# Editing an antibody Fv against a DUF1858 domain-containing protein

A lone tyrosine marks the binding site on this DUF1858 domain-containing protein. It sits in a helix, near loops bearing proline, cysteine and methionine, and both the heavy chain (HC) and light chain (LC) of an antibody Fv reach it. All structures here are predicted, and the outcomes are computed from them rather than measured.

Target: MKVTEKTTLKKILNKKNVEEILAKNGVPCLSCPMAQFEIDKLEIGEVCKMYDLDLEKILKELNLPDGRRVKNNG

Starting Fv: VH: DVQLQESGPSLVKPSQTLSLTCSVTGDSITSGRWSWIRKFPGNRLEYMGYVFYDGSAYYNPSLKSRISITRDTSKNQYYLDLNSVTTEDTATYYCANGALFYWGQGTLVTVSA VL: DIVLTQSPATLSVTPGNSVSLSCRASQSVYAALHWYQQKSHESPRLLIKAANQLFSGIPSRFSGSGSGTDFTLSINSVETEDFGMYFCQQYYVAPYTFGGGTKLEIK

Predicted complex (target, then binder):
């Protein structure tokens, strides 16, 4: 699934290891009780606007292949 | 530029409800989260809660039976109501945007008989 | 709740010298930590967002570092207008919490 600025947080959390990527970029905890009533509605673009975060960088990291992170020297 | 300004009484009697207004300019409260924070004498800051743009709210559990945060999108204002106040609720009250980047000037509320 | 412990409580410095202020979290907050300055009778002023990102309009002598549980605010060549209170604030898990503050004062 390709993550865009309009992808909801709930859909993003279905991807493996996504919470750590988000948290390392300054996004608050999304699996916590406070976030649960918002994750169906908030889009990643809105979160990045709210916290003034680099949306392009975050989207690039979120769209990296999970099983293909080995450097290619080739 | 986002600007926030608190308004309301500076003196409230014990057992009454403390009611404050935050007026927001430069952004619409129909998006994001909108927060209340207070600072006690002695420099202790407490996050009180926020209202989400759809009208739902998060409250600090320490306050949840006494606090209400509501909004009026037609006025671009949101509100704090704190019930059954005691002298321990004496503090400077701030409104702020959801990320806590921009804060109001603060309003000192004294709870005294 | 996540406890933020700031040290030292008071830091005396001669203008022109550099200082570092510590904030330690009781559990990981990753990069979800802000640093604020608050002078007497003023609102908190955001200095550093997301652990290490300088906020717009803040002098570059301020910098933030750290992640997880250990965070540092550094002020290179302290100026007289820098004296006041400094707070860290975590926003990883609600309720958001603040440190007890470090008072930066003239030596």

Numbering runs sequentially along each chain, not by an antibody convention. Residues marked HC or LC are the binder's, and all others are the target's. Each candidate is made from, and compared with, the template: the best design so far.

## HC tyrosine 50 to alanine

HC Tyr50, in CDR-H2, rests against Met34 and Glu38 and hydrogen-bonds to the latter. Replacing it with alanine leaves predicted binding about level, so the template stands. The alanine only grazes Met34, but HC Phe52 now reaches that residue, which may compensate.

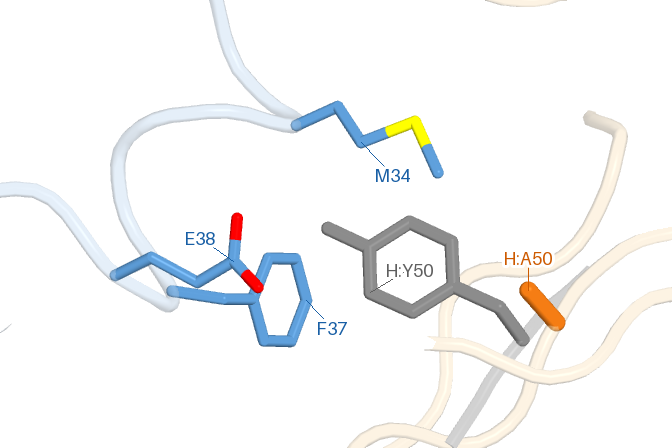
HC tyrosine 50 to alanine near Met34 and Glu38, with the old side chain gray, the new one orange and target residues blue. In every panel, a dashed line is a polar contact in that particular model; some don't hold up in repeat predictions, and the text doesn't count them.

## LC tyrosine 92 to tryptophan and tyrosine 96 to isoleucine

In CDR-L3, LC Tyr92 lies against Ala23, Pro28 and Cys29, sharing a backbone hydrogen bond with Cys29, while LC Tyr96 touches Met34. The candidate is a poorer predicted binder and is dropped. It yields no reliable model of the complex, so contacts cannot explain the loss.

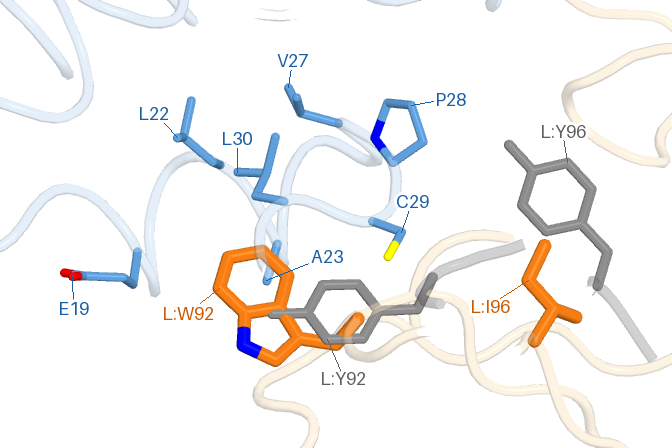
LC tyrosine 92 to tryptophan and tyrosine 96 to isoleucine, with Ala23, Pro28 and Cys29.

## LC alanine 32 to valine

LC Ala32, in CDR-L1, has no consistent contact with the target. Valine here is expected to help, and the candidate becomes the template. Its two extra methyl groups bring it against Ala23, Gly26 and Val27, probably filling a small nonpolar gap where a target helix gives way to a loop.

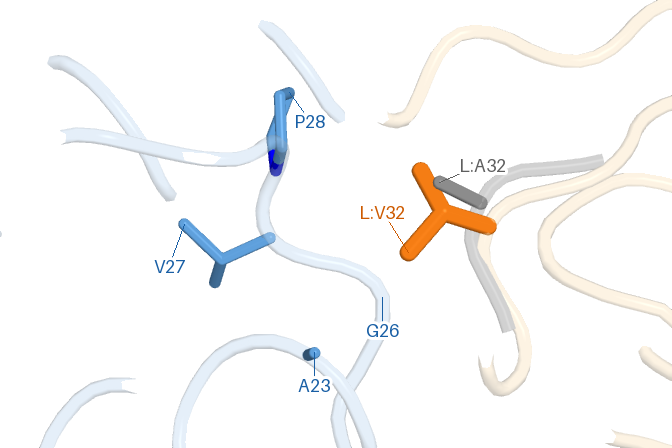
LC alanine 32 to valine beside Ala23, Gly26, Val27 and Pro28.

## HC arginine 33 to phenylalanine and LC alanine 94 to methionine

HC Arg33, in CDR-H1, forms a salt bridge with Glu38 and a hydrogen bond with Tyr51. LC Ala94, in CDR-L3, touches Met34. The pair gives a better predicted binder, and both edits are kept.

HC Phe33 nestles against Phe37, Met50 and Tyr51, LC Met94 meets Gln36, and HC Phe52 and HC Tyr53 gain contact with Met50. Burying this hydrophobic patch plausibly outweighs the lost salt bridge, though neither edit is tested alone.

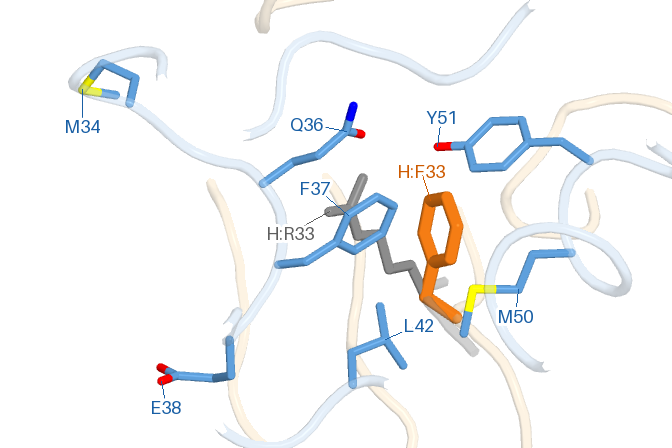
HC arginine 33 to phenylalanine among Phe37, Glu38, Met50 and Tyr51.

## HC tyrosine 50 to histidine and tyrosine 58 to phenylalanine

In this template, HC Tyr50 touches Gln36 and hydrogen-bonds to its backbone, while HC Tyr58, also in CDR-H2, leans on Met34. The edits make no appreciable difference to predicted binding and are set aside. The histidine finds no steady partner, and the phenylalanine preserves the Met34 contact, suggesting that neither hydroxyl is essential.

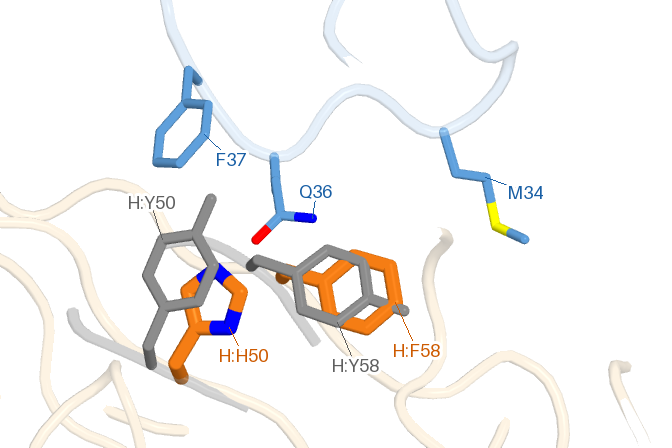
HC tyrosine 50 to histidine and tyrosine 58 to phenylalanine near Met34 and Gln36.

## LC phenylalanine 55 to arginine and tyrosine 92 to leucine

LC Phe55, in CDR-L2, brushes Asp52, and LC Tyr92 covers Pro28 and Cys29. Changing both is expected to hurt greatly, and the template is retained. The arginine forms no lasting contact, while the leucine keeps the backbone bond to Cys29 but loses the packing. Flat aromatic rings sit well against proline, so that loss may contribute.

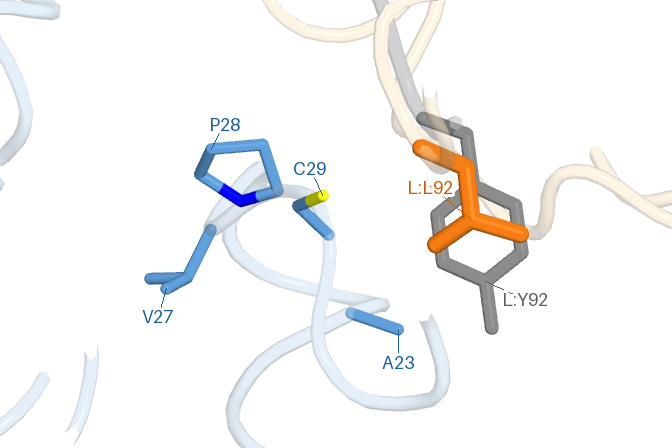
LC tyrosine 92 to leucine beside Pro28 and Cys29.

## HC alanine 99 to aspartate and LC alanine 31 to leucine

HC Ala99, in CDR-H3, touches Tyr51. LC Ala31, in CDR-L1, touches Lys24 and shares a backbone hydrogen bond with Ala23. This candidate is a far poorer predicted binder and is discarded. Its placement on the target is uncertain, so a buried charge beside Tyr51 and crowding near Lys24 remain conjectures.

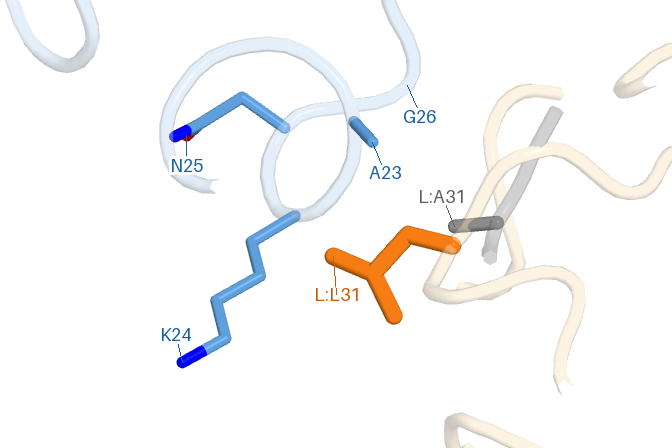
LC alanine 31 to leucine near Ala23 and Lys24.

## HC alanine 57 to threonine, leucine 100 to glycine and phenylalanine 101 to leucine

HC Ala57 in CDR-H2 and HC Leu100 in CDR-H3 make no steady target contact, whereas HC Phe101 lies against Tyr51 and Asp52. Together the edits are expected to help, and all three enter the template. HC Leu101 retains Asp52, the other two still touch nothing consistently, and several contacts elsewhere disappear. The contacts do not explain this gain.

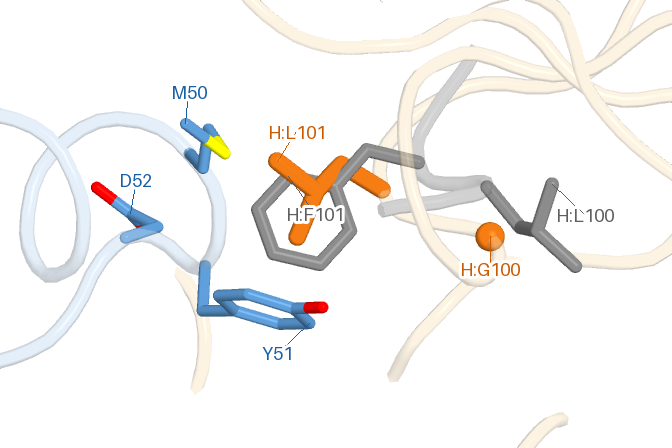
HC leucine 100 to glycine and phenylalanine 101 to leucine near Tyr51 and Asp52.

## HC phenylalanine 52 to tyrosine and LC valine 32 to phenylalanine

HC Phe52, in CDR-H2, contacts Phe37 and Met50, while LC Val32 now fits against Ala23, Gly26, Val27 and Pro28. A much poorer predicted binder results and is not kept. The Fv shifts: HC Tyr52 trades Phe37 for Met34 and Glu38, LC Phe32 loses Ala23, and the backbone bond from LC Ala31 breaks. The ring may be too large for the valine's niche.

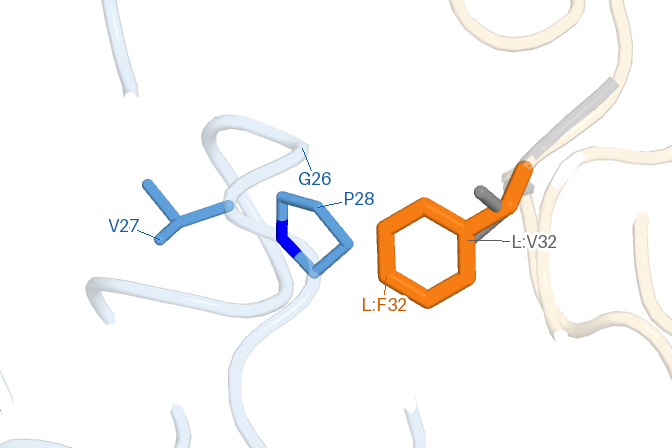
LC valine 32 to phenylalanine by Gly26, Val27 and Pro28, with the old binder laid onto the new pose.

## HC tyrosine 58 to glutamate and LC tyrosine 91 to phenylalanine

HC Tyr58 now only skims Met34. LC Tyr91, in CDR-L3, contacts Gly26, Pro28 and Tyr51 and hydrogen-bonds to the Gly26 backbone. The edits are expected to hurt severely, and neither is adopted. LC Phe91 loses that bond and most of its packing, suggesting that the hydroxyl anchors the ring. HC Glu58 also sets a charge against nonpolar Met34, so the cause may be shared.

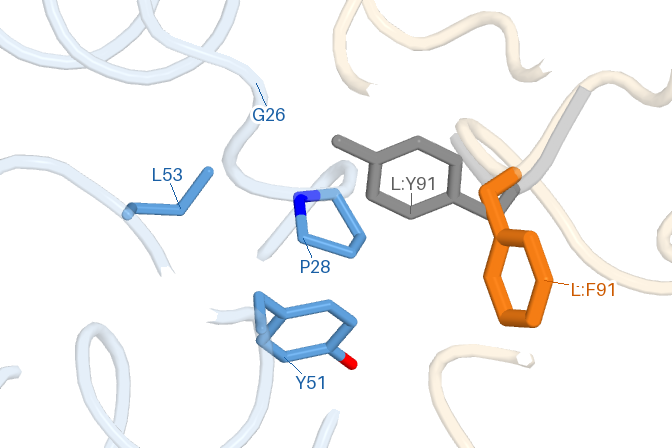
LC tyrosine 91 to phenylalanine among Gly26, Pro28 and Tyr51.

## LC valine 32 to tryptophan and alanine 50 to leucine

LC Val32 occupies its niche beside Ala23, and LC Ala50, in CDR-L2, lightly touches Asn25, Gly26 and Leu53. Enlarging both makes a far poorer predicted binder, leaving the template unchanged. The tryptophan hydrogen-bonds to the Gly26 backbone and reaches Cys29, and the leucine meets Gly26. However, the Fv moves and CDR-L1 loses Ala23, probably because the added bulk displaces it.

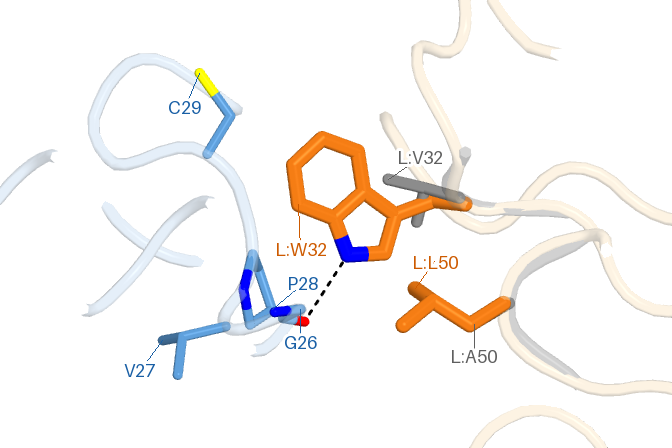
LC valine 32 to tryptophan and alanine 50 to leucine along Gly26 to Cys29, with the old binder laid onto the new pose.

## HC tyrosine 58 to leucine, LC lysine 49 to tyrosine and LC methionine 94 to tryptophan

HC Tyr58 and LC Met94 both graze Met34. The framework residue LC Lys49 holds Asp52 through a salt bridge and a hydrogen bond to its backbone. The combination is expected to hurt badly and is dropped. No dependable pose emerges; removing the charge that complements Asp52 is a plausible but unisolated cause.

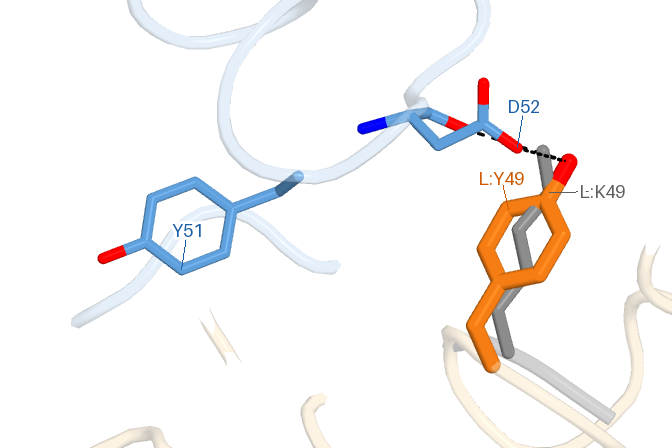
LC lysine 49 to tyrosine near Tyr51 and Asp52.

## LC glutamine 53 to leucine

LC Gln53, in CDR-L2, just reaches Asn25. With leucine, predicted binding is essentially unchanged, as is the template. The new side chain has no regular partner, consistent with a peripheral position.

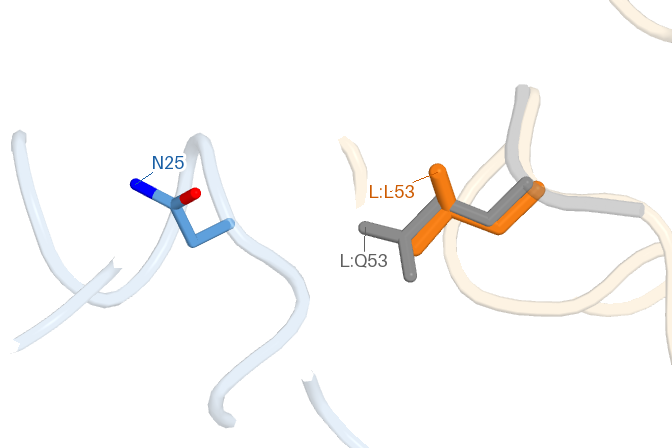
LC glutamine 53 to leucine near Asn25.

## LC valine 32 to isoleucine, tyrosine 91 to histidine and tyrosine 92 to arginine

These three template residues surround Pro28, with LC Tyr91 bonded to Gly26 and LC Tyr92 to Cys29. Their replacement gives a much poorer predicted binder, which is set aside. In a shifted pose, the isoleucine loses Ala23, the histidine hydrogen-bonds to Tyr51 and the arginine to Ser31. These new bonds apparently cannot replace the aromatic packing and backbone bonds along the loop.

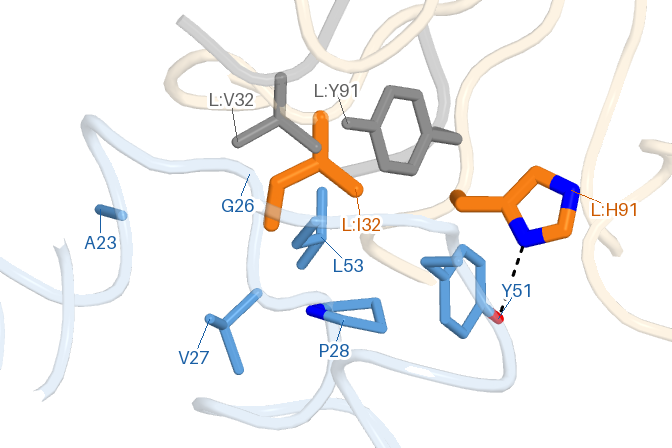
LC valine 32 to isoleucine and tyrosine 91 to histidine near Ala23, Gly26, Pro28 and Tyr51.

## HC tyrosine 50 to histidine and tyrosine 58 to phenylalanine, on a later template

HC Tyr50 and HC Tyr58 now make only glancing contact with Gln36 and Met34, respectively. This time the pair is expected to help, and it is kept. The histidine again lacks a steady partner, but HC Phe58 and framework HC Pro61 both settle against Met34. Closer packing there may explain the gain, and HC Tyr50 no longer has a hydrogen bond to forfeit.

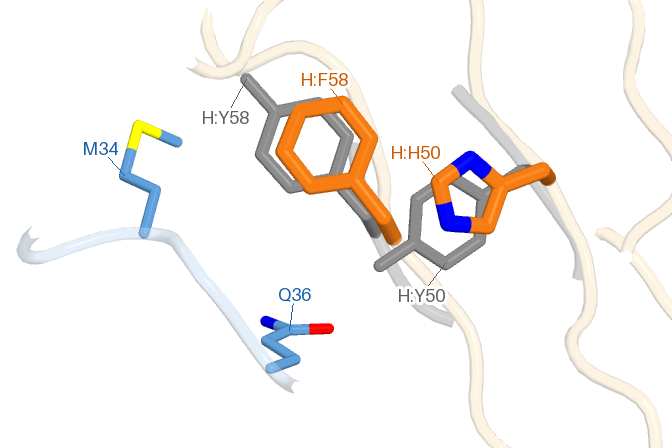
HC tyrosine 50 to histidine and tyrosine 58 to phenylalanine beside Met34 and Gln36.

## What the target wants from a binder

The last candidate is the best overall, a far better predicted binder than the starting Fv, with a confidently modelled interface.

Final Fv: VH: DVQLQESGPSLVKPSQTLSLTCSVTGDSITSGFWSWIRKFPGNRLEYMGHVFYDGSTFYNPSLKSRISITRDTSKNQYYLDLNSVTTEDTATYYCANGAGLYWGQGTLVTVSA VL: DIVLTQSPATLSVTPGNSVSLSCRASQSVYAVLHWYQQKSHESPRLLIKAANQLFSGIPSRFSGSGSGTDFTLSINSVETEDFGMYFCQQYYVMPYTFGGGTKLEIK

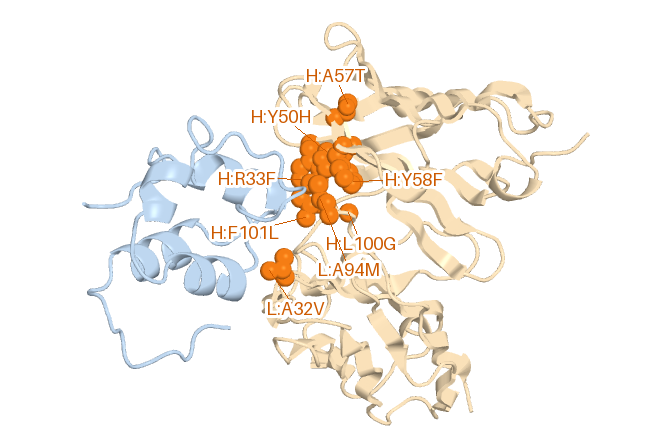
The final complex, with the target pale blue, the binder pale orange and side chains that differ from the start as orange spheres.

The predictions favor a close fit along Ala23 to Cys29: a compact, branched valine at LC 32, tyrosines at LC 91 and LC 92 against Pro28, and backbone hydrogen bonds to Ala23, Gly26 and Cys29. They also favor aromatic side chains at HC 33, HC 52 and HC 53 over the Phe37, Leu42, Met50 and Tyr51 patch, nonpolar packing on Met34 from HC 58 and LC 94, and a positive charge at LC 49 opposite Asp52. HC 50 and LC 53 appear tolerant.

The changes to avoid are side chains larger than valine at LC 32, replacement of LC Tyr91, LC Tyr92 or LC Lys49, and bulk at LC 31 or charge at HC 99. Each is tested only alongside other edits, so these cautions are inferred. Throughout, the predictions favor filling small gaps while leaving the backbone hydrogen bonds in place.